Shaping a nanobody against an Anaerobutyricum hallii glycosyltransferase

A helical tyrosine is the landmark of this site on the target, a glycosyltransferase from Anaerobutyricum hallii, offering both a ring to pack against and a hydroxyl for hydrogen bonding. The binder is a 126-residue nanobody. Every structure and every effect on binding described here comes from a computer model's assessment of the interface, and none has been measured.

Target sequence: MEAIKVSVVVPVYNVDEFLDNTLSDITGQTLREIEIICVDDGSTDNSCKIIEEWMEKDSRIQLIRQKNQYAGVARNNGLKQAHGKYVIFWDADDLFEHNALEVMYAQAEQENSDICICEARKYDNAKEKYIPSDAYLKEDLLPGKQTFNKFDVPDYIFNLTNNVPWNKLYLKEFITKNKLQYQAIRQANDTYFTIMALFLAERITYVKDVLIAYRVNNDGSLSGKASDTVFCAYDSCCMPKNI

Starting binder: QVQLVESGGGLVQAGGSLRLSCAVSGRTDNDIVVGWFRQAPGKEREFVAGIFLRSGEIYVADSAKGRFTISRDNAKNSVYLQMDSLKPEDTALYYCAAIVFIYHRDTGTIEAKLYWGQGTQVTVSS

The predicted pose of the binder on its target:
Amino acid sequence: MEAIKVSVVVPVYNVDEFLDNTLSDITGQTLREIEIICVDDGSTDNSCKIIEEWMEKDSRIQLIRQKNQYAGVARNNGLKQAHGKYVIFWDADDLFEHNALEVMYAQAEQENSDICICEARKYDNAKEKYIPSDAYLKEDLLPGKQTFNKFDVPDYIFNLTNNVPWNKLYLKEFITKNKLQYQAIRQANDTYFTIMALFLAERITYVKDVLIAYRVNNDGSLSGKASDTVFCAYDSCCMPKNI
Amino acid sequence: QVQLVESGGGLVQAGGSLRLSCAVSGRTDNDIVVGWFRQAPGKEREFVAGIFLRSGEIYVADSAKGRFTISRDNAKNSVYLQMDSLKPEDTALYYCAAIVFIYHRDTGTIEAKLYWGQGTQVTVSS
Repeated sequence: MEAIKVSVVVPVYNVDEFLDNTLSDITGQTLREIEIICVDDGSTDNSCKIIEEWMEKDSRIQLIRQKNQYAGVARNNGLKQAHGKYVIFWDADDLFEHNALEVMYAQAEQENSDICICEARKYDNAKEKYIPSDAYLKEDLLPGKQTFNKFDVPDYIFNLTNNVPWNKLYLKEFITKNKLQYQAIRQANDTYFTIMALFLAERITYVKDVLIAYRVNNDGSLSGKASDTVFCAYDSCCMPKNI
Repeated sequence: QVQLVESGGGLVQAGGSLRLSCAVSGRTDNDIVVGWFRQAPGKEREFVAGIFLRSGEIYVADSAKGRFTISRDNAKNSVYLQMDSLKPEDTALYYCAAIVFIYHRDTGTIEAKLYWGQGTQVTVSS
């Protein structure tokens, strides 16, 4: 019986263009004690076939299929199956440094944290170059403490990090104790989850390492993914855009 | 600008009940979560219970489950914490807090702002 340190929950919907790179990044993590929970939200492209081919090469991968019910439901279903001490919610079209999970896991263990936040950047898919961003961890708003909560930074708790879940490693017990879940039927369900997590957490820590790159400009647009413009990572699927 | 006013605290004997009130003023049509926190002497502030004003979805800490009930009255813009079977360890300063979710139509983004009340004292004598 092997203890799983991190459960990586990956919602999947019609992302066959990027999925090989994403699964290569996740299976290649230096932290070996992980499980990879892919939740297919009713894909009609080659996404599931790609996942099944990876499952033949790496037994840590599982595939859960659901009817199209949006990213929030997919993340909740993946979380329900998670057995790791920690959970992270990664998107199927982003890029991950090979030591990302190891760095965040080590910090979370050292600080006994409910949440560990990492630094991130953007990746311009069309130009094939990284773009720095300070939106994911605003160092000038951090308190003078390695581990903090809302009482240390009451004015900035919702501003010191972008309200996305994917650059945050969550203690699973913290999630279940507080019954945190994604909203099922609305865009911005990830914002509600992240804000409630930051609010309820007693111990938030961070690393200044740039461990994740958010992929933008995937279709040649200047703004990048729709999650920057009022729709979730699943926007190409079926969801109405506004809250 | 959202403002929170707590009331209903006081002195009660063990086994008794109290009802705390949090009146929310300055509200727009935003989605709001209202929650109760408490801070016992020498301890850190801890979550007790919370409620989404629009959906009515409730969050209750394990320490309060079965004894404390959170409810809302949207006509009065108020949230209540009914505390039953009180124990001396429930003695604390109780704070109302609100998270206001602000939708920005121009950018399509959601901002959240956190507001705290001043607190109301609950003292449970043995």

Numbering is sequential along each chain, without an antibody scheme. Initially, the binder's Asp31, Phe52 and Phe101 surround that tyrosine, Tyr192, while its framework and CDR3 loop cover the target's Phe151, Phe158 and Phe199. Each trial is compared with the parent sequence, the best design up to that point.

What happens with p.Glu57Leu/p.Ala112Gly?

Prediction: The pair comes out ahead and becomes the parent sequence. In CDR2, a hydrogen bond to the target's Gln181 gives way to leucine packing on its Gln183. In CDR3, glycine largely withdraws from target Phe158 and Ile195. The binder shifts, bringing its Tyr59 against target Lys179 and Leu180. Better seating may explain the gain, but neither substitution is isolated.

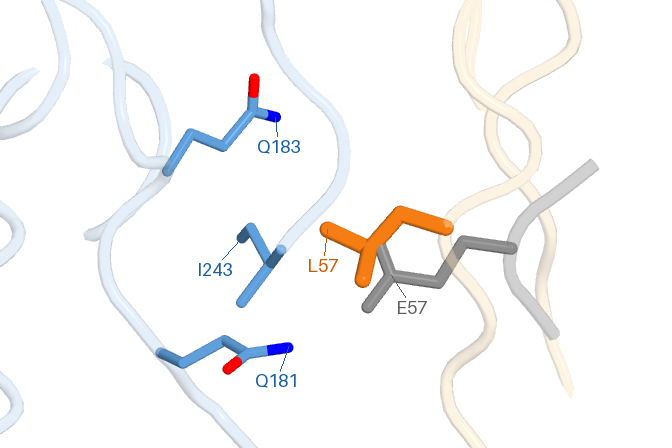
Binder p.Glu57Leu near target Gln181 and Gln183, with the old side chain gray, the new one orange and target residues blue. In every panel, a dashed line is a polar contact in that particular model; the text goes by what most predictions agree on, which may be fewer bonds.

How does p.Asp29Ile/p.Tyr103Ile fare?

Prediction: It comes out behind. Asp29 in CDR1 only grazes the target's Tyr234, while Tyr103 in CDR3 lies against its Val230 and Phe231; neither isoleucine finds a lasting partner. As the binder moves, its Ile99 gains target Met196 and its Tyr59 loses target Lys179. Added hydrophobicity presumably offers little without a surface to cover.

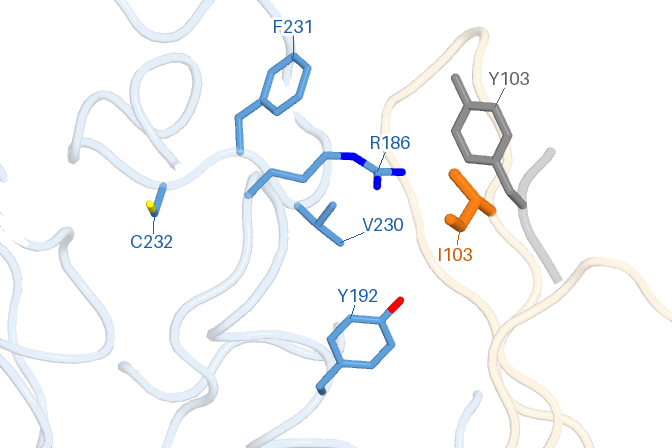
Binder p.Tyr103Ile with target Val230 and Phe231.

What follows from p.Asp31Ser/p.Phe101Met?

Prediction: This variant falls far behind, and the model cannot place it with confidence. In the parent sequence, Asp31 hydrogen-bonds to and packs against the target's Tyr192, while Phe101 in CDR3 covers that ring and target Ile195. A shorter polar group and a flexible chain may hold the tyrosine poorly, although no new contacts can be read.

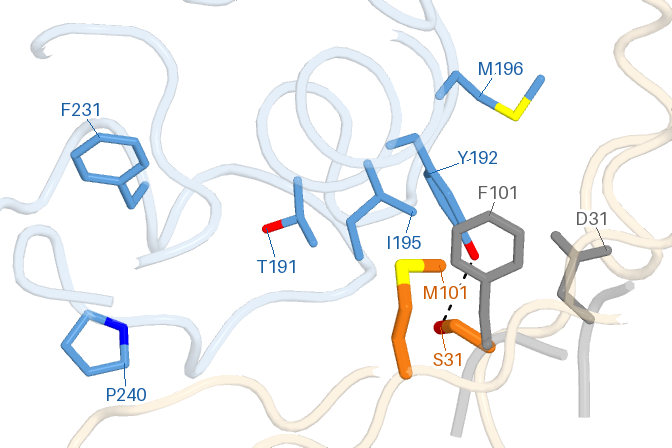
Binder p.Asp31Ser/p.Phe101Met around target Tyr192 and Ile195.

Does p.Leu57Gln/p.Ile58Glu make a difference?

Prediction: The two designs come out about level, so the parent sequence stays. Glutamine replaces leucine's packing on the target's Gln183 with a hydrogen bond, suggesting that this polar neighbor accepts either. Binder position 58 has no steady partner before or after, and the binder's Tyr59 loses target Lys179.

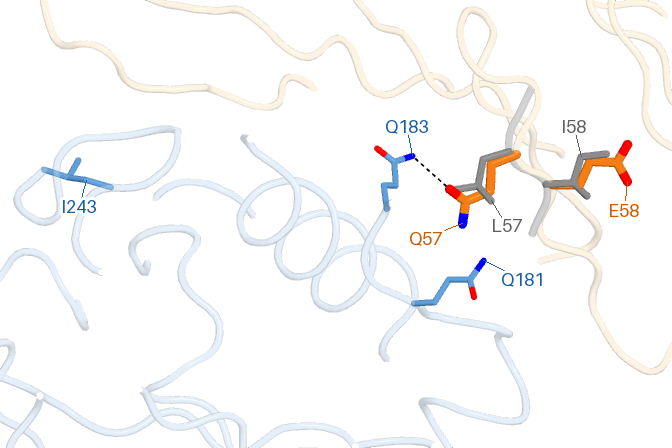
Binder p.Leu57Gln/p.Ile58Glu near target Gln181 and Gln183.

Where does p.Val33Phe/p.Arg54Ser land?

Prediction: It comes out ahead, and both substitutions enter the parent sequence. Valine in CDR1 reaches only the target's Met196, whereas phenylalanine spans Met196 and Phe199, a hydrophobic helical surface suited to a broad ring. In CDR2, an unengaged arginine becomes a serine resting on target Pro240. The binder also repositions, and the credit cannot be divided.

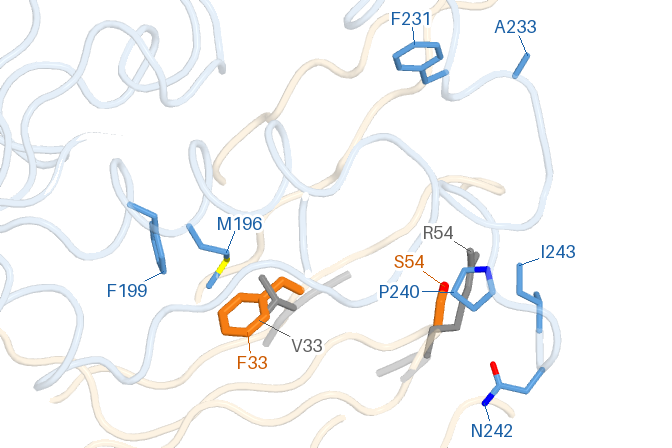
Binder p.Val33Phe/p.Arg54Ser with target Met196, Phe199 and Pro240.

What about p.Ile110Tyr/p.Gly112Ile?

Prediction: These CDR3 substitutions put the design behind. Ile110 packs against the target's Thr191 and Tyr192; tyrosine keeps Thr191 but exchanges Tyr192 for Ala188. Ile112 presses on target Phe158 and Ile195, which glycine only brushes, and the binder's Leu114 also reaches Phe158. Since the binding position changes, the added bulk may be displacing the loop.

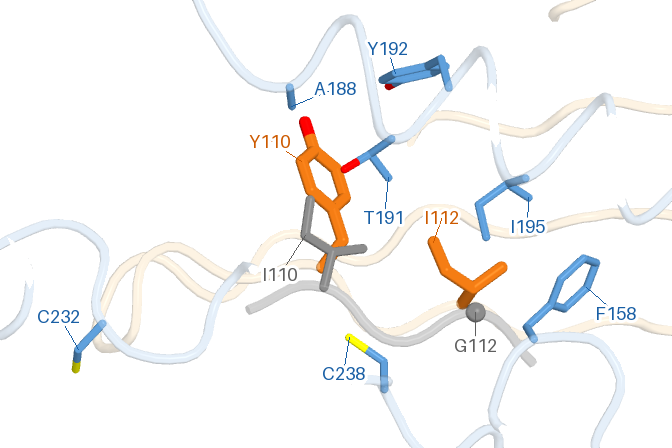
Binder p.Ile110Tyr/p.Gly112Ile among target Phe158, Ala188, Thr191, Tyr192 and Ile195.

And p.Ile110Val/p.Gly112Asp?

Prediction: The result is far behind the parent sequence. The shorter valine retains target Thr191 but loses Tyr192. Aspartate hydrogen-bonds to the target's Asn163, yet also lies against its Phe158 and Ile195, where shielding a charge from water is probably costly. The binder shifts, and its Leu57 leaves target Gln183.

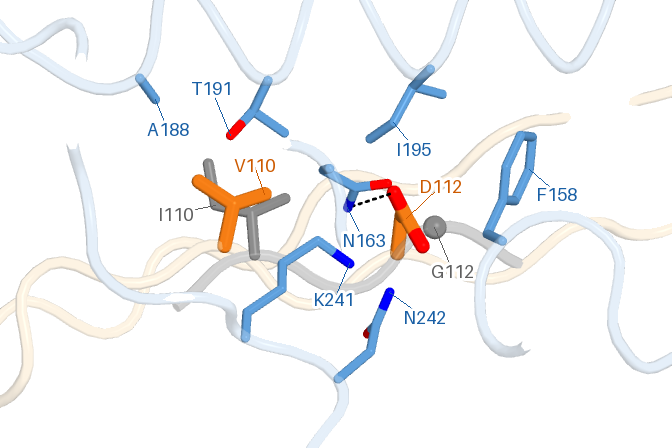
Binder p.Ile110Val/p.Gly112Asp beside target Phe158, Asn163, Thr191 and Ile195.

What is the effect of p.Ser55Pro/p.Leu114Phe?

Prediction: This pair also comes out far behind. Position 55 in CDR2 has no steady contact either way, and Phe114 in CDR3 meets target Phe199 as leucine does. The binder gains a salt bridge from Asp31 to target Arg186 and packing from Ile110 to target Ala188, while its Leu57 loses target Gln183. These contacts hardly explain the drop; proline may strain the loop.

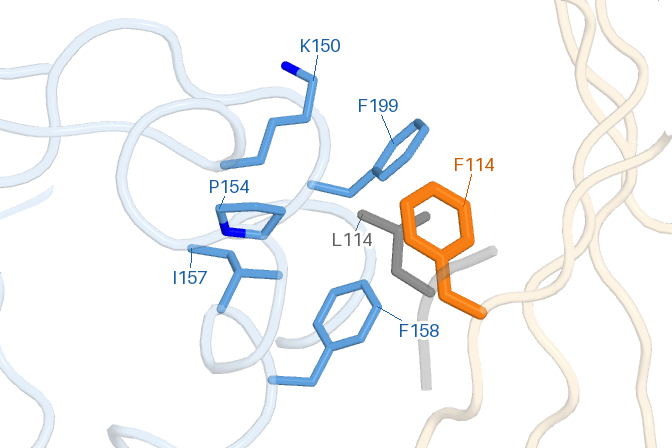
Binder p.Leu114Phe near target Phe158 and Phe199.

How does the model judge p.Phe52Ser/p.Ser55Gly?

Prediction: It ends up far behind. Phe52 in CDR2 covers the target's Tyr192 and Met196, whereas serine just skims Tyr192; position 55 remains unengaged. The binder's Leu57 moves from target Gln183 to Tyr192, and its Phe37 picks up target Phe151. Losing the ring is a plausible cause, though glycine could also loosen the loop.

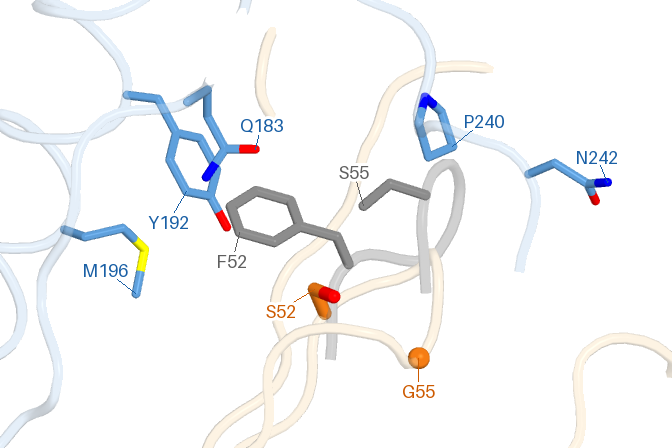
Binder p.Phe52Ser/p.Ser55Gly with target Gln183, Tyr192 and Met196.

What does p.Ser54Met/p.Tyr103Phe do?

Prediction: The variant comes out roughly even and is not kept. Methionine gives up serine's contact with target Pro240. Phenylalanine leaves target Ala233, where Tyr103 now rests, and only grazes target Gln187, while the binder's Ile110 gains target Ala188. Neither lost contact appears essential.

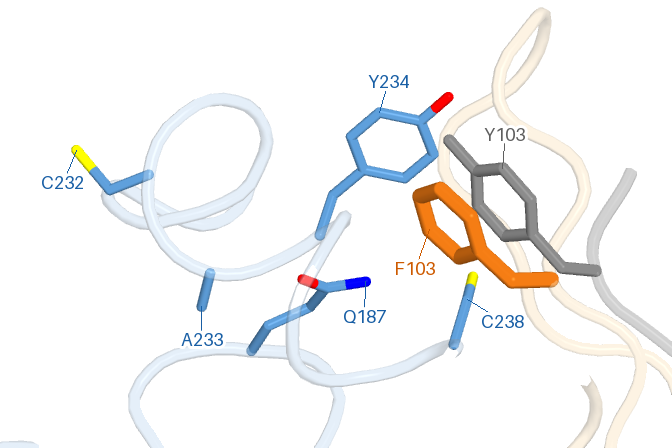
Binder p.Tyr103Phe near target Gln187 and Ala233.

How does p.Asn30Tyr/p.Tyr103Leu compare?

Prediction: It draws about level, leaving the parent sequence in place. In CDR1, an unengaged asparagine becomes a tyrosine that brushes target Met239. Leu103 packs against target Cys238 instead of Ala233, and the binder's Asp29 reaches target Lys241. Trading these apparently peripheral contacts changes little.

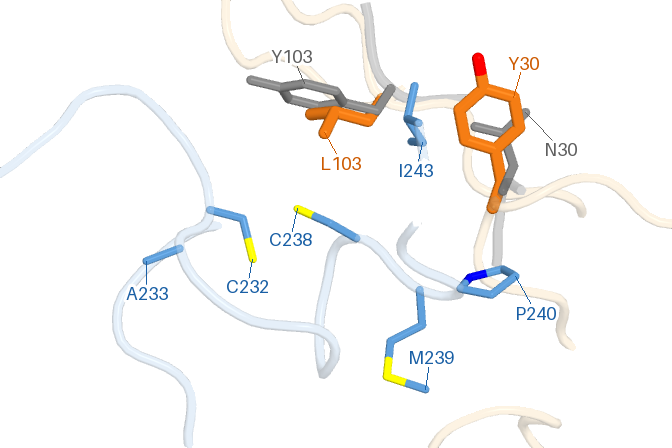
Binder p.Asn30Tyr/p.Tyr103Leu with target Ala233, Cys238 and Met239.

What comes of p.Tyr59Leu/p.Phe101Ile?

Prediction: The design comes out far behind. Tyr59 in CDR2 lies against the target's Leu180 and Met196, but leucine makes only glancing contacts nearby. Ile101 loses the hold of phenylalanine on target Tyr192 and Ile195. The displaced binder gains packing from Ala97 to target Phe199 and a backbone hydrogen bond from Ile110 to target Asn163, which seem poor substitutes for two broad rings.

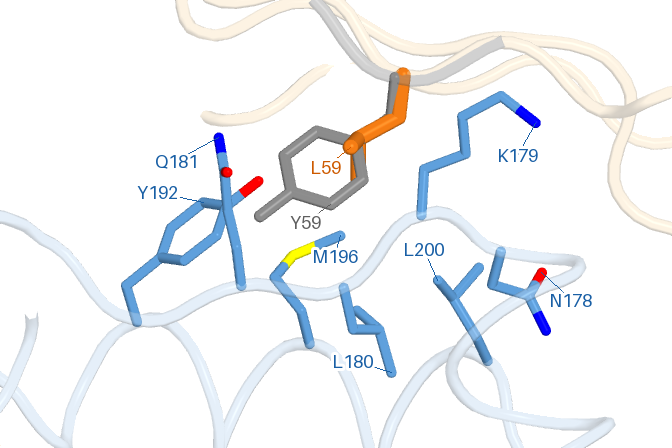
Binder p.Tyr59Leu near target Leu180 and Met196.

Where does p.Phe52Leu/p.Tyr59Ile leave the design?

Prediction: Behind the parent sequence. Leu52 keeps neither target Tyr192 nor Met196, and Ile59 trades target Leu180 and Met196 for Asn178. The binder shifts, losing target Gln183 while its Phe37, Phe101 and Ile110 gain target Phe151, Met196 and Ala188, respectively. Smaller aliphatic side chains seem to lack the reach of the rings.

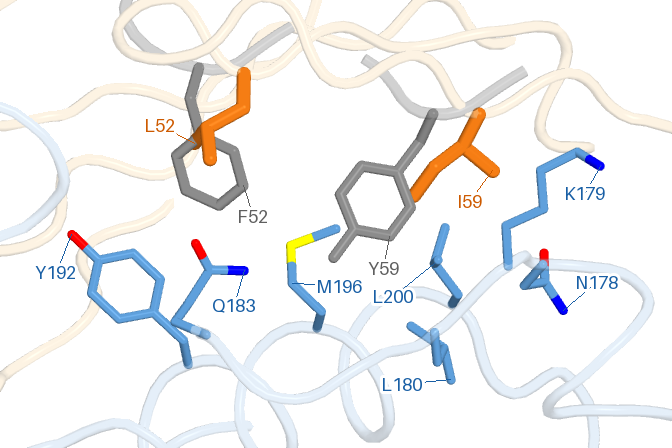
Binder p.Phe52Leu/p.Tyr59Ile with target Asn178, Leu180, Tyr192 and Met196.

What happens with p.Phe101Leu/p.Ile110Val?

Prediction: This combination comes out behind. Leucine preserves packing on the target's Tyr192 and Ile195, but valine again keeps Thr191 and loses Tyr192, and the binder moves. Thinner coverage of the tyrosine by either residue could be responsible.

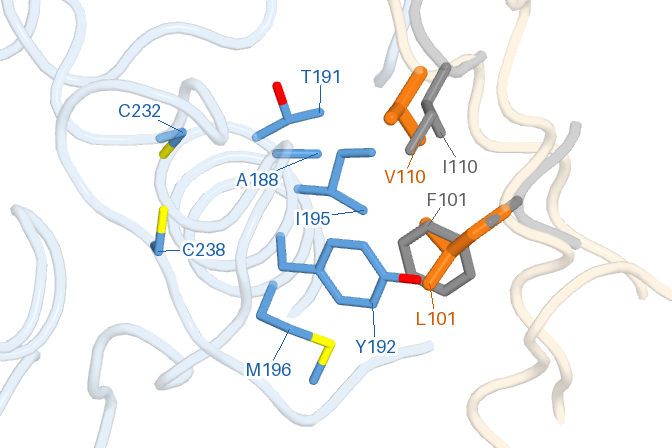
Binder p.Phe101Leu/p.Ile110Val around target Thr191, Tyr192 and Ile195.

How does p.Phe52Leu/p.Ser54Asp fare?

Prediction: The parent sequence stays ahead. This time Leu52 holds target Tyr192 but still loses Met196. Asp54 loses target Pro240, and the binder's Leu57 switches from target Gln183 to Gln181. Since methionine at 54 loses Pro240 with no evident cost, the missing ring or the added charge is a likelier cause.

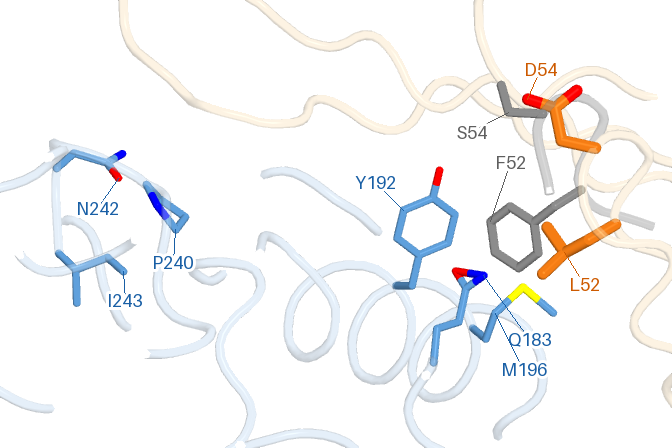
Binder p.Phe52Leu/p.Ser54Asp near target Tyr192, Met196 and Pro240.

Does p.Leu57Ile/p.Tyr103Pro change the standing?

Prediction: It comes out about level and is not carried forward. Isoleucine packs against target Gln183 as leucine does. Proline gives up target Ala233, while the binder's Phe37 and Ile110 gain target Phe151 and Ala188. The ring at 103 again looks dispensable in this parent sequence.

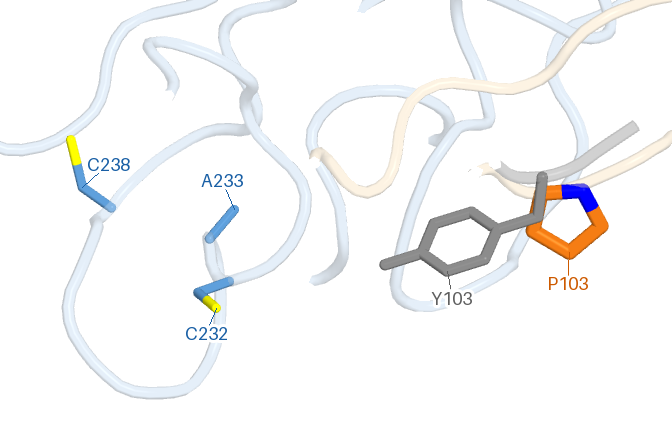
Binder p.Tyr103Pro beside target Ala233.

What is the outcome of p.Phe33Thr/p.Glu111Asp?

Prediction: The substitutions leave the design behind. Threonine, about the size of the original valine, keeps target Met196 but loses Phe199. In CDR3, Glu111 grazes target Asn159, and aspartate also skims target Phe158, Asn163 and Ile195; the binder's Asp62 gains target Lys177. Lost aromatic packing fits the decline, though a charge nearer hydrophobic residues may contribute.

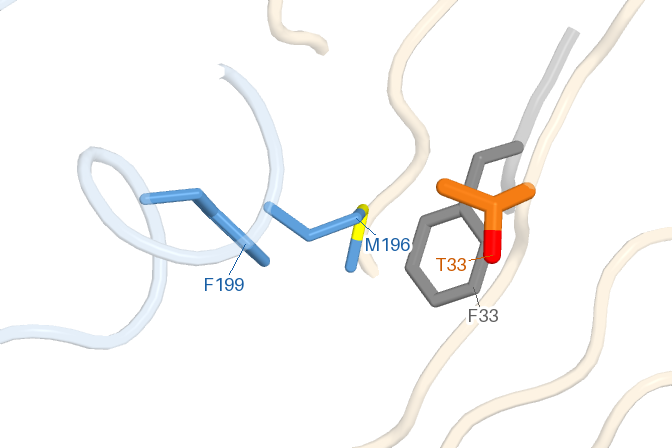
Binder p.Phe33Thr with target Met196 and Phe199.

The best design overall carries p.Val33Phe/p.Arg54Ser/p.Glu57Leu/p.Ala112Gly. It comes out far ahead of the starting binder in the prediction, with a confidently modelled interface.

Final binder: QVQLVESGGGLVQAGGSLRLSCAVSGRTDNDIFVGWFRQAPGKEREFVAGIFLSSGLIYVADSAKGRFTISRDNAKNSVYLQMDSLKPEDTALYYCAAIVFIYHRDTGTIEGKLYWGQGTQVTVSS

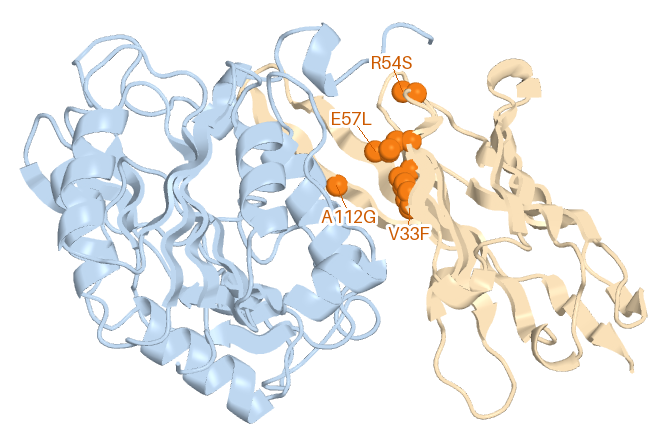
The whole final complex, with the target pale blue, the binder pale orange and side chains that differ from the start as orange spheres.

What, then, does this target want? The predictions favor broad hydrophobic coverage of its helical residues Tyr192, Ile195, Met196 and Phe199. On the binder, that means aromatic rings at 33, 52, 59 and 101, isoleucine at 110 and Asp31 as a hydrogen-bond partner for the tyrosine. The binder's Ile99 and Leu114, with framework residues Phe37, Arg45, Phe47 and Trp116, extend the interface, though only Leu114 among them is varied. Glycine is favored at 112, while 54, 57 and 103 accept some variety.

Because substitutions come in pairs, these preferences remain inferences. The predictions weigh against shrinking the central rings, placing bulk or charge at binder position 112, and replacing its Ser55 with proline or glycine. They also give little reason to accept a new hydrogen bond or salt bridge at the expense of packing around the target's Tyr192.